Researcher: The target is allophycocyanin subunit beta-18 from Aglaothamnion neglectum.

Target sequence: MQDTITNILNKYDLTGKYLDNNALTQITTYLNTALQRLEVVEIIQSQSSKIIKEAAARMYSEQPELLRPGGNSYTTRKYAMCLRDIEYYLRYATYAIIAGNNDILNERVLDGLKDTYNSLNVPIAPTVRSIQIMEEIIHNEISKQDLKIIKKSIISEPFDHMIQNLSEQDI

Starting binder: SREEQIARIAELLRMVDRYMDLLEELAEDDGQDRPMLSVRYREGARIRRKLQADYDGLRREEAAARARR

Predicted complex (target, then binder):
Amino acid sequence: MQDTITNILNKYDLTGKYLDNNALTQITTYLNTALQRLEVVEIIQSQSSKIIKEAAARMYSEQPELLRPGGNSYTTRKYAMCLRDIEYYLRYATYAIIAGNNDILNERVLDGLKDTYNSLNVPIAPTVRSIQIMEEIIHNEISKQDLKIIKKSIISEPFDHMIQNLSEQDI
Amino acid sequence: SREEQIARIAELLRMVDRYMDLLEELAEDDGQDRPMLSVRYREGARIRRKLQADYDGLRREEAAARARR
Repeated sequence: MQDTITNILNKYDLTGKYLDNNALTQITTYLNTALQRLEVVEIIQSQSSKIIKEAAARMYSEQPELLRPGGNSYTTRKYAMCLRDIEYYLRYATYAIIAGNNDILNERVLDGLKDTYNSLNVPIAPTVRSIQIMEEIIHNEISKQDLKIIKKSIISEPFDHMIQNLSEQDI
Repeated sequence: SREEQIARIAELLRMVDRYMDLLEELAEDDGQDRPMLSVRYREGARIRRKLQADYDGLRREEAAARARR
């Protein structure tokens, strides 16, 4: 899609011709999708604190052993680190939504993440679960909005990418 | 028709202006990867520039055509 728009603009810059109906239709499709991406991000950012806290609460409700002696979130520090990590994943998911691709997730979030968790004895499954819950919360929140039609794939793509990458094995 | 083309471009100008306004609003928040927002903003500006040029040119041709009648 973005390569198509770049090609259109390059073609018309070289020739100086007016955009024809096909070019105008392609630009319309591009801008509609781009606007939907930013509207989703605006909603996510306006509710980020709620999303992060709710996702953590639901994850720990499902896995309360993490908060007990011997659990990986047993201490105020480890609990706070979990919340910081959840915020980090949510923030970079919004950057991927804006970009329309997952390259920033690969470069800034996922590269070496499983190795880091393994070296620290941090289980990956709770992280995957928190990302799944955030995706669910965001879908529910967007469905409550009185908005134009939004493609659900705009929301799902970055979250599913992280889930799949972190769930892939790996030995 | 030219009038239809002008109307489509006018709507696209509103859409790209809203897109660029939203990018500015997001950049005012505490975002740490501002290079991505800048890339999308420059793309929006490029689209807008071509749309505006076509709009202005088509409006001039429409005015000239009406003056000949």

All structures and binding changes here are computed predictions, not laboratory measurements.

What does the binder mutation E43F do?

Modeller: It is expected to help, and this design becomes the parent for the next step. In the binder's second helix, glutamate 43 hydrogen-bonds to target Y30. Phenylalanine instead rests against the target's Q2, I5 and Y30, which suggests that this partly nonpolar patch suits a hydrophobic side chain better than a charged one.

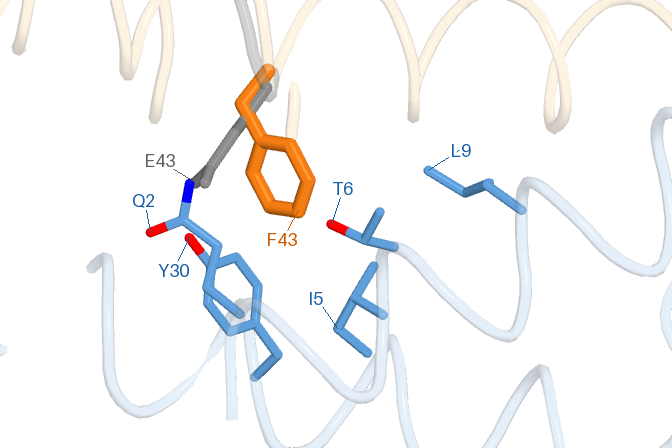
E43F is shown with the old side chain in gray, the new one in orange and target residues, including Q2, I5 and Y30, in blue. Here and below, any dashes link polar atoms that lie close in one sampled model; the text counts only contacts that most of the models share.

Researcher: What about L22W, in the first helix?

Modeller: It is computed to be neutral, so the parent stays. Leucine touches only target L38, whereas tryptophan spreads across L35, L38, E39 and E42 and hydrogen-bonds to E42. Binder L26 loses target V41, however, and the broader coverage brings no clear net gain.

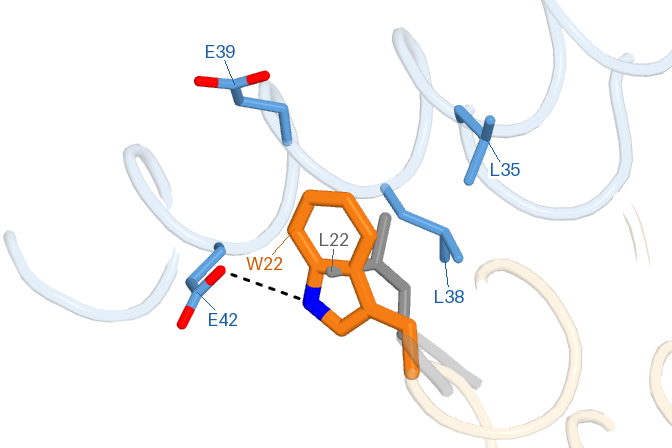
L22W is shown beside target L35, L38, E39 and E42.

Researcher: How does G31P/Q32G/R40Q/F43L fare?

Modeller: Little change is expected, and it is not kept. Early in the second helix, proline and glycine give up hydrogen bonds to target Y95, Q45 and T94, while binder D30 and D33 gain salt bridges to target R91, perhaps compensating. Binder Q40 trades target A99 for Q2 and I98. Leucine 43 retains target Q2 and Y30 but misses I5.

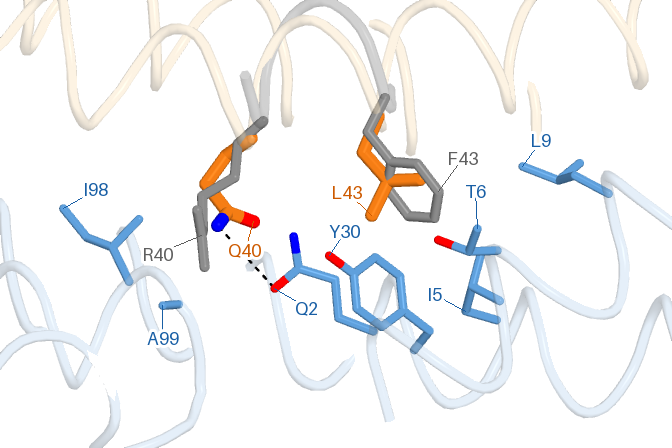
F43L and R40Q appear with target Q2, I5, Y30, I98 and A99.

Researcher: And E24A/G31P/Q32G/R40Q?

Modeller: This step is also computed to be neutral, leaving the parent in place. Binder position 24 makes no lasting contact with either side chain, and Q40 only grazes the target. The hydrogen bonds from positions 31 and 32 again disappear as salt bridges to target R91 form, so this stretch seems to have several workable arrangements.

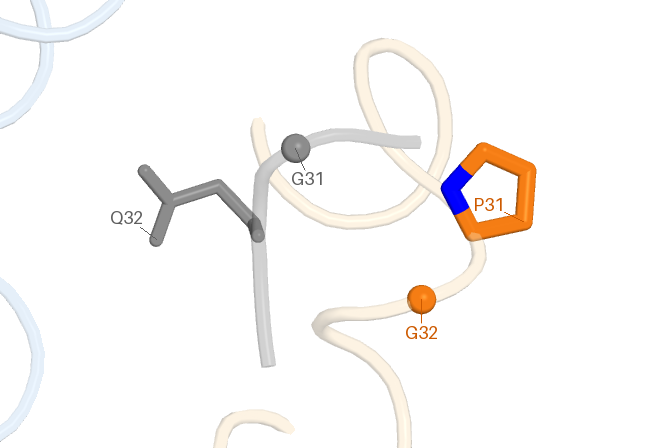
Q32G and G31P are shown with the old binder laid onto the new pose, with no target residue near enough to draw.

Researcher: What happens with K50Y/D54V/L58W/E61I?

Modeller: It is expected to hurt badly and is discarded. In the parent, these second-helix residues gather around the target's K17–L19 loop. Binder K50 and D54 hydrogen-bond to its backbone, E61 bonds to its Y18, and L58 lies against that ring. The mutant cannot be placed reliably, so its contacts are unknown. Lost polar bonds or added bulk could be responsible, but no single mutation can be blamed.

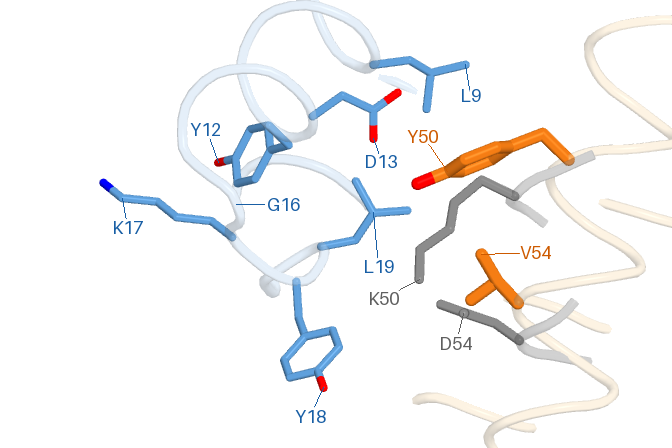
K50Y and D54V are shown near target L9, K17, Y18 and L19.

Researcher: What does K50F do alone?

Modeller: No real change is expected, so lysine stays. Phenylalanine gives up the backbone bond to target K17 and the contact with L19, but lies along the target's L9, Y12 and D13. An aromatic ring is thus tolerated here, and seems unlikely to explain the previous step by itself.

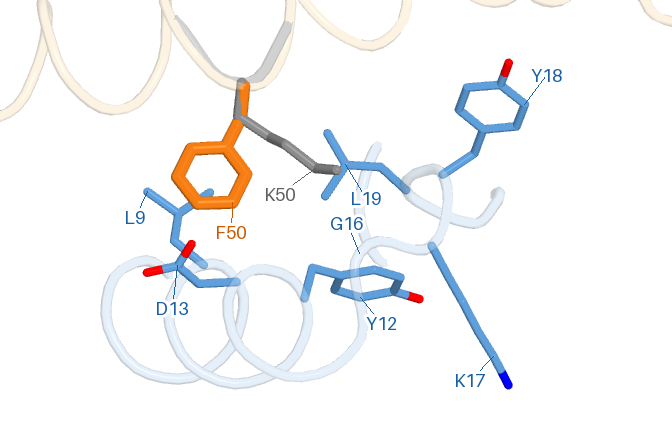
K50F appears with target L9, Y12, D13, K17 and L19.

Researcher: How about Q5T/D33P/F43L?

Modeller: The combination is computed to be neutral and is not adopted. Threonine at binder position 5 loses glutamine's bond to the backbone of target L19, while proline touches target Y95 as aspartate does. Leucine 43 again keeps target Q2 and Y30, hinting that hydrophobic character matters more there than a ring.

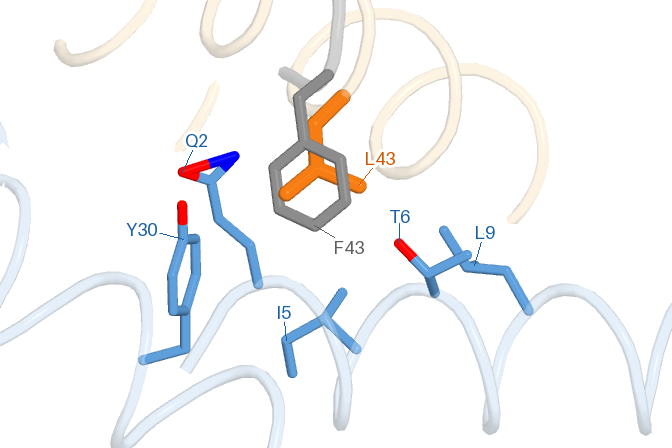
F43L is shown beside target Q2, I5 and Y30.

Researcher: And L37M/I47Y/E61D?

Modeller: It is expected neither to help nor to hurt, and the parent stands. Binder M37 keeps target I98, and the shorter D61 still bonds to target Y18. Tyrosine 47 adds target D3, L9 and L31 to isoleucine's partners, I5 and Y30, with a hydrogen bond to D3. Binder V16 loses target L31, so some packing may simply be redistributed.

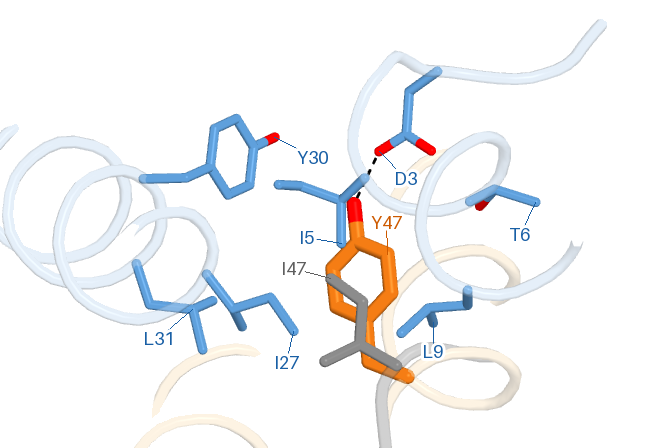
I47Y appears among target D3, I5, L9, Y30 and L31.

Researcher: What comes of L26H/M36I/L51Y?

Modeller: It is computed to be strongly unfavorable and is dropped. Histidine 26, late in the first helix, loses target L38 and bonds to Q45. Isoleucine 36 exchanges target Y95 and I98 for A99. Where leucine 51 only brushes the target, tyrosine presses against L19, L24, I27 and L31, while binder Q5, I9 and L12 lose contacts in that area. The ring may crowd out the first helix, or histidine may be too polar for its site; this step cannot separate the causes.

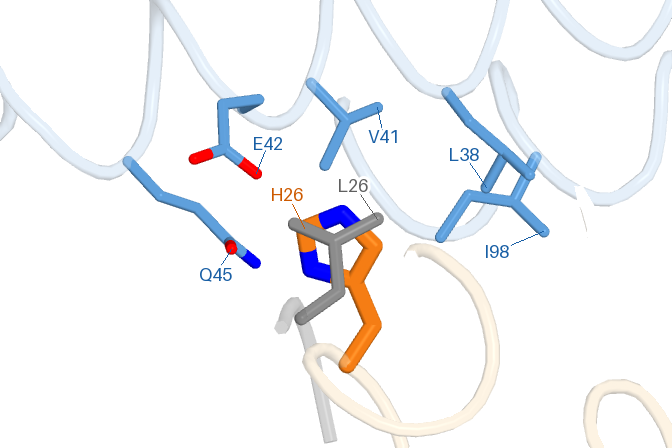
L26H is shown with target L38, V41 and Q45.

Researcher: What about L37M by itself?

Modeller: It is computed to make little difference, so leucine remains. Both hydrophobic side chains lean on target I98, and the more flexible methionine finds no new partner.

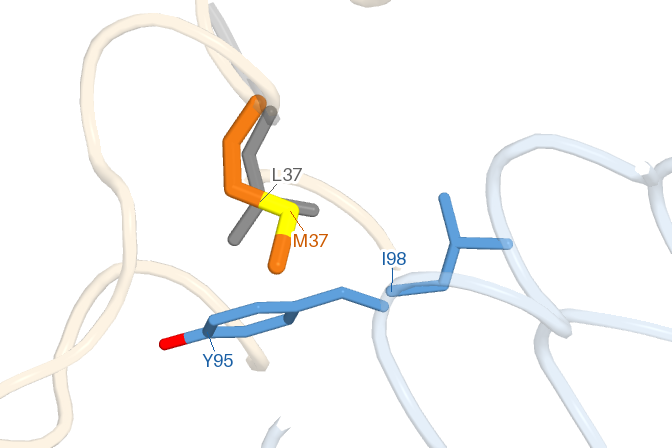
L37M appears beside target Y95 and I98.

Researcher: How does R8E/L22W/D33A/R40Q turn out?

Modeller: It is expected to help slightly, and all four mutations enter the parent. Glutamate 8 keeps target L24 but loses arginine's bonds to N21 and T25. Tryptophan 22 again covers the target helix from L35 to E42, its ring NH able to bond to that glutamate. Alanine 33 retains target Y95, and glutamine 40 keeps target A99 while adding a bond to Q2. L22W was neutral alone, and the gain can only be assigned to the set.

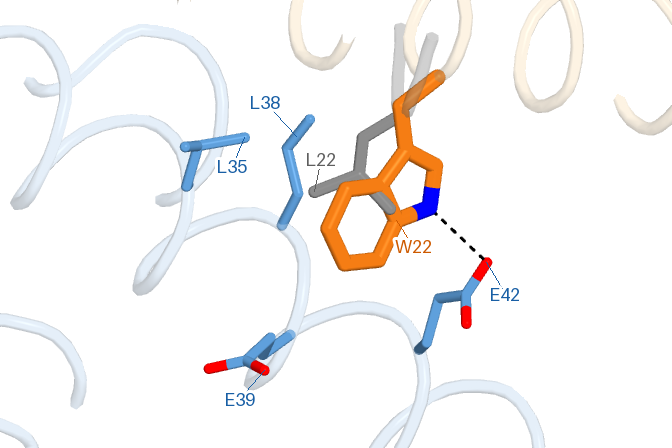
L22W is shown against target L35, L38, E39 and E42.

Researcher: What does Q32M do to this parent?

Modeller: Its effect is computed to be negligible, and it is not kept. Glutamine hydrogen-bonds to target R91 and Y92, whereas methionine simply rests against R91. Those bonds appear dispensable, perhaps because water can replace them.

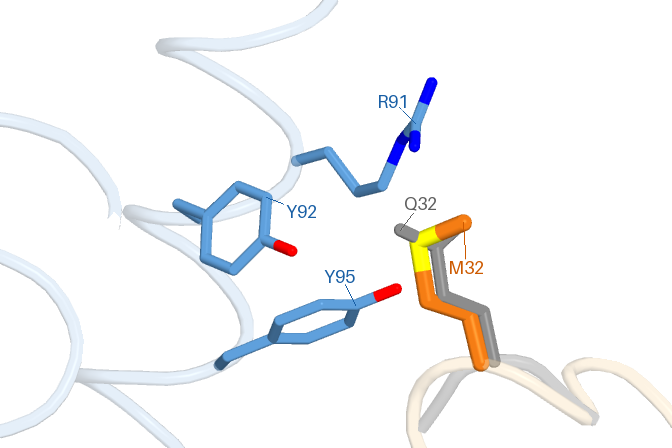
Q32M appears with target R91, Y92 and Y95.

Researcher: And Q5T?

Modeller: No appreciable change is expected, so glutamine stays. In this parent it only skims target Y18, L19 and L24 from the start of the first helix, and threonine only skims L24. There seems to be little to lose.

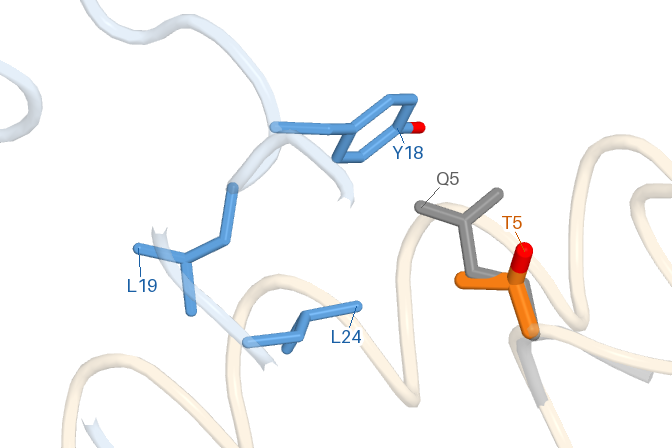
Q5T is shown near target Y18, L19 and L24.

Researcher: What about E24V/M36E/L37A?

Modeller: This step is computed to be neutral, and the parent is unchanged. Binder position 24 still has no stable partner on the target. Glutamate 36 keeps methionine's contacts with target Y95, I98 and I104, plausibly through its methylene groups. Alanine 37 nearly lets go of target I98, while binder L26 gains target L38 and V41, which may offset that.

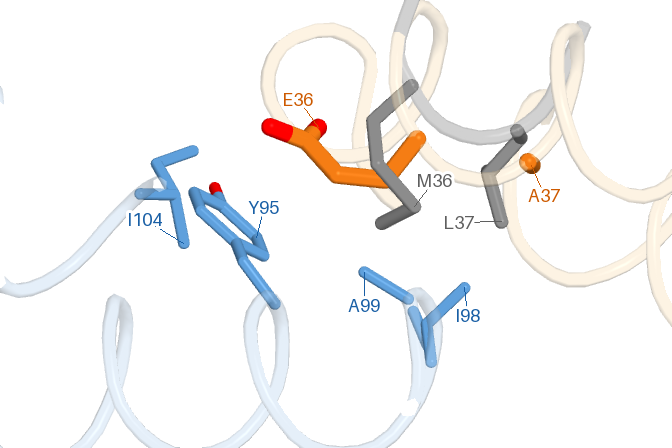
M36E and L37A appear beside target Y95, I98, A99 and I104.

Researcher: How does R46Q fare?

Modeller: It is expected to hurt slightly, so arginine is retained. From the second helix, binder R46 lies on target L9, hydrogen-bonds to N10 and forms a salt bridge with D13. Glutamine, shorter and uncharged, keeps only a faint touch on L9. Arginine's reach and positive charge probably both suit this site.

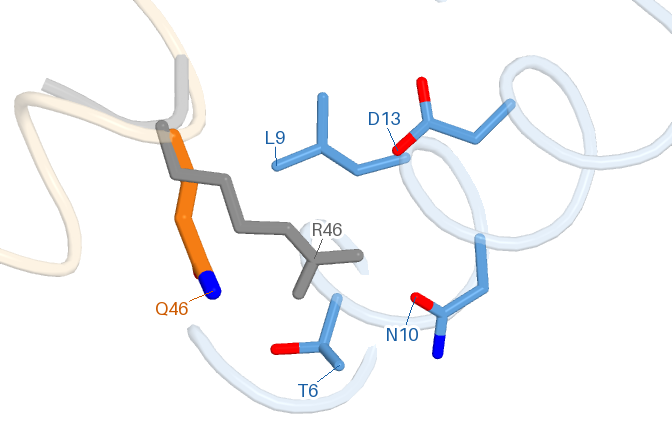
R46Q is shown with target L9, N10 and D13.

Researcher: What does the reversal E8R do?

Modeller: It is computed to be neutral, and glutamate stays. Both side chains touch target L24, and arginine restores a bond to T25. Since opposite charges do about equally well, R8E is unlikely to account for the earlier gain.

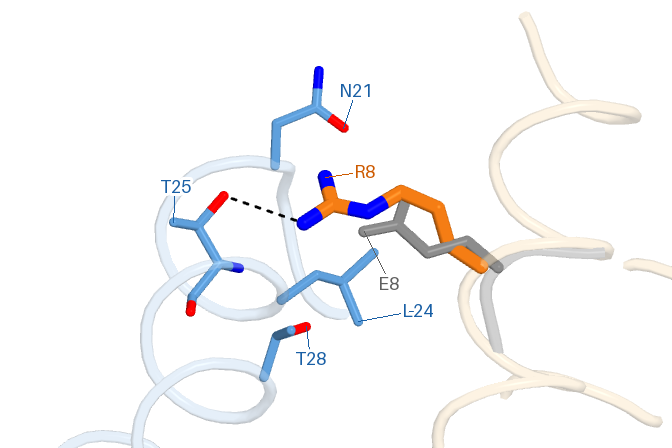
E8R appears near target N21, L24, T25 and T28.

Researcher: And E3L/M36E/L37A?

Modeller: This is computed to be slightly favorable and becomes the parent. Binder position 3 has no lasting target contact before or after. At position 36, glutamate keeps target I104 and trades Y95 and I98 for A99. Alanine 37 again mostly releases target I98, but binder L26 now reaches it and L38, and binder Y19 bonds to target R37. M36E/L37A was neutral alongside E24V, and the contacts do not explain why it does better alongside E3L.

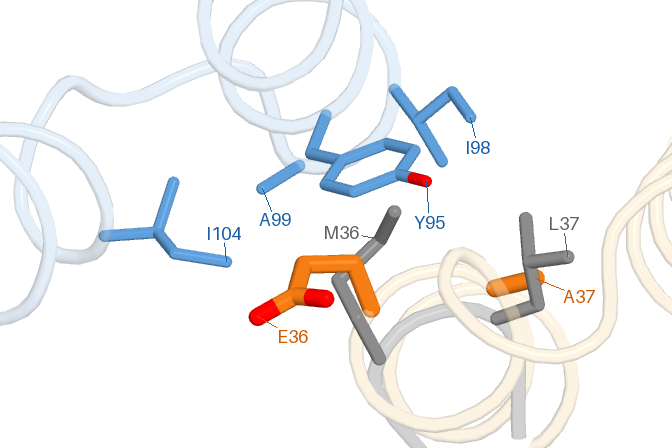
M36E and L37A are shown with target Y95, I98, A99 and I104.

Researcher: What happens with E8H/W22L/R46D?

Modeller: It is expected to hurt and is not adopted. Histidine 8 keeps target L24 and adds a bond to T28. Leucine 22 retreats to target L38 alone, losing the bond to E42. Aspartate 46 loses the links to target N10 and D13 and puts a negative charge near that aspartate. This fits the milder loss with R46Q, though the other mutations may contribute.

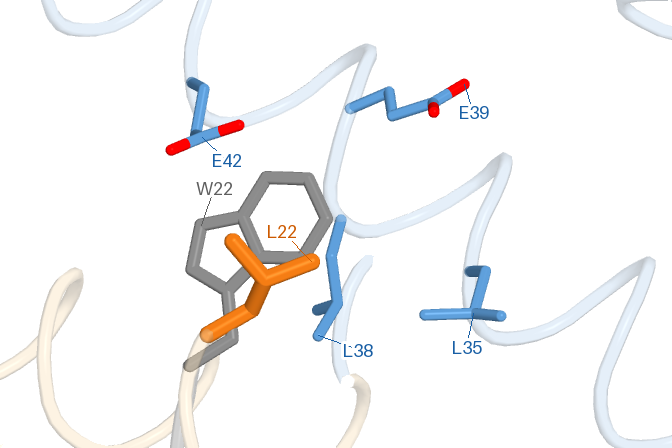
W22L appears beside target L35, L38, E39 and E42.

Researcher: Which design is best overall?

Modeller: The one carrying E3L/R8E/L22W/D33A/M36E/L37A/R40Q/E43F. It is computed to be far more favorable than the start, with a confidently predicted interface.

Final binder: SRLEQIAEIAELLRMVDRYMDWLEELAEDDGQARPEASVQYRFGARIRRKLQADYDGLRREEAAARARR

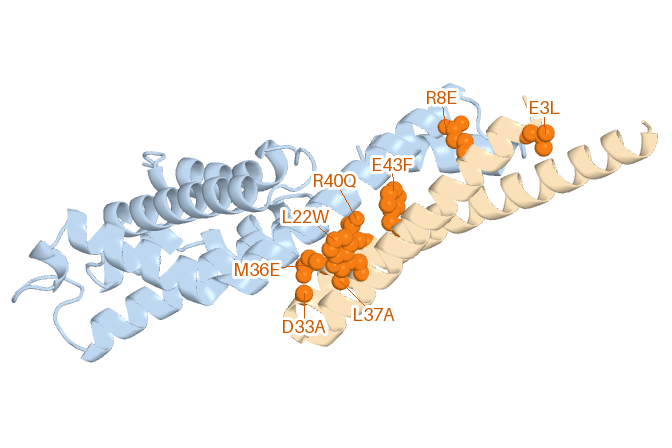
The final complex shows the target in pale blue and the binder in pale orange, with side chains that differ from the start as orange spheres.

Researcher: What does this target want from a binder?

Modeller: The predictions favor a largely hydrophobic first-helix face, with binder I9, L12, M15, V16, Y19, W22, L23 and L26 covering the target from L24 to V41. Leucine also serves at position 22.

On the second helix, they favor a hydrophobic residue at 43 against target Q2, I5 and Y30, where phenylalanine gives the only gain traced to one mutation. They also favor arginine at 46, facing target N10 and D13. Binder D54, L58 and E61 hold the target's Y18 and L19 through hydrogen bonds and packing, though the evidence for their importance comes from a combined step. Binder positions 5, 8, 32 and 37 are tolerant, and 50 accepts lysine or phenylalanine.

The predictions argue against losing the positive charge at 46, making 50, 54, 58 and 61 all hydrophobic or aromatic at once, and combining L26H/M36I/L51Y. A larger side chain that touches more of the target is not, on that ground alone, expected to bind better.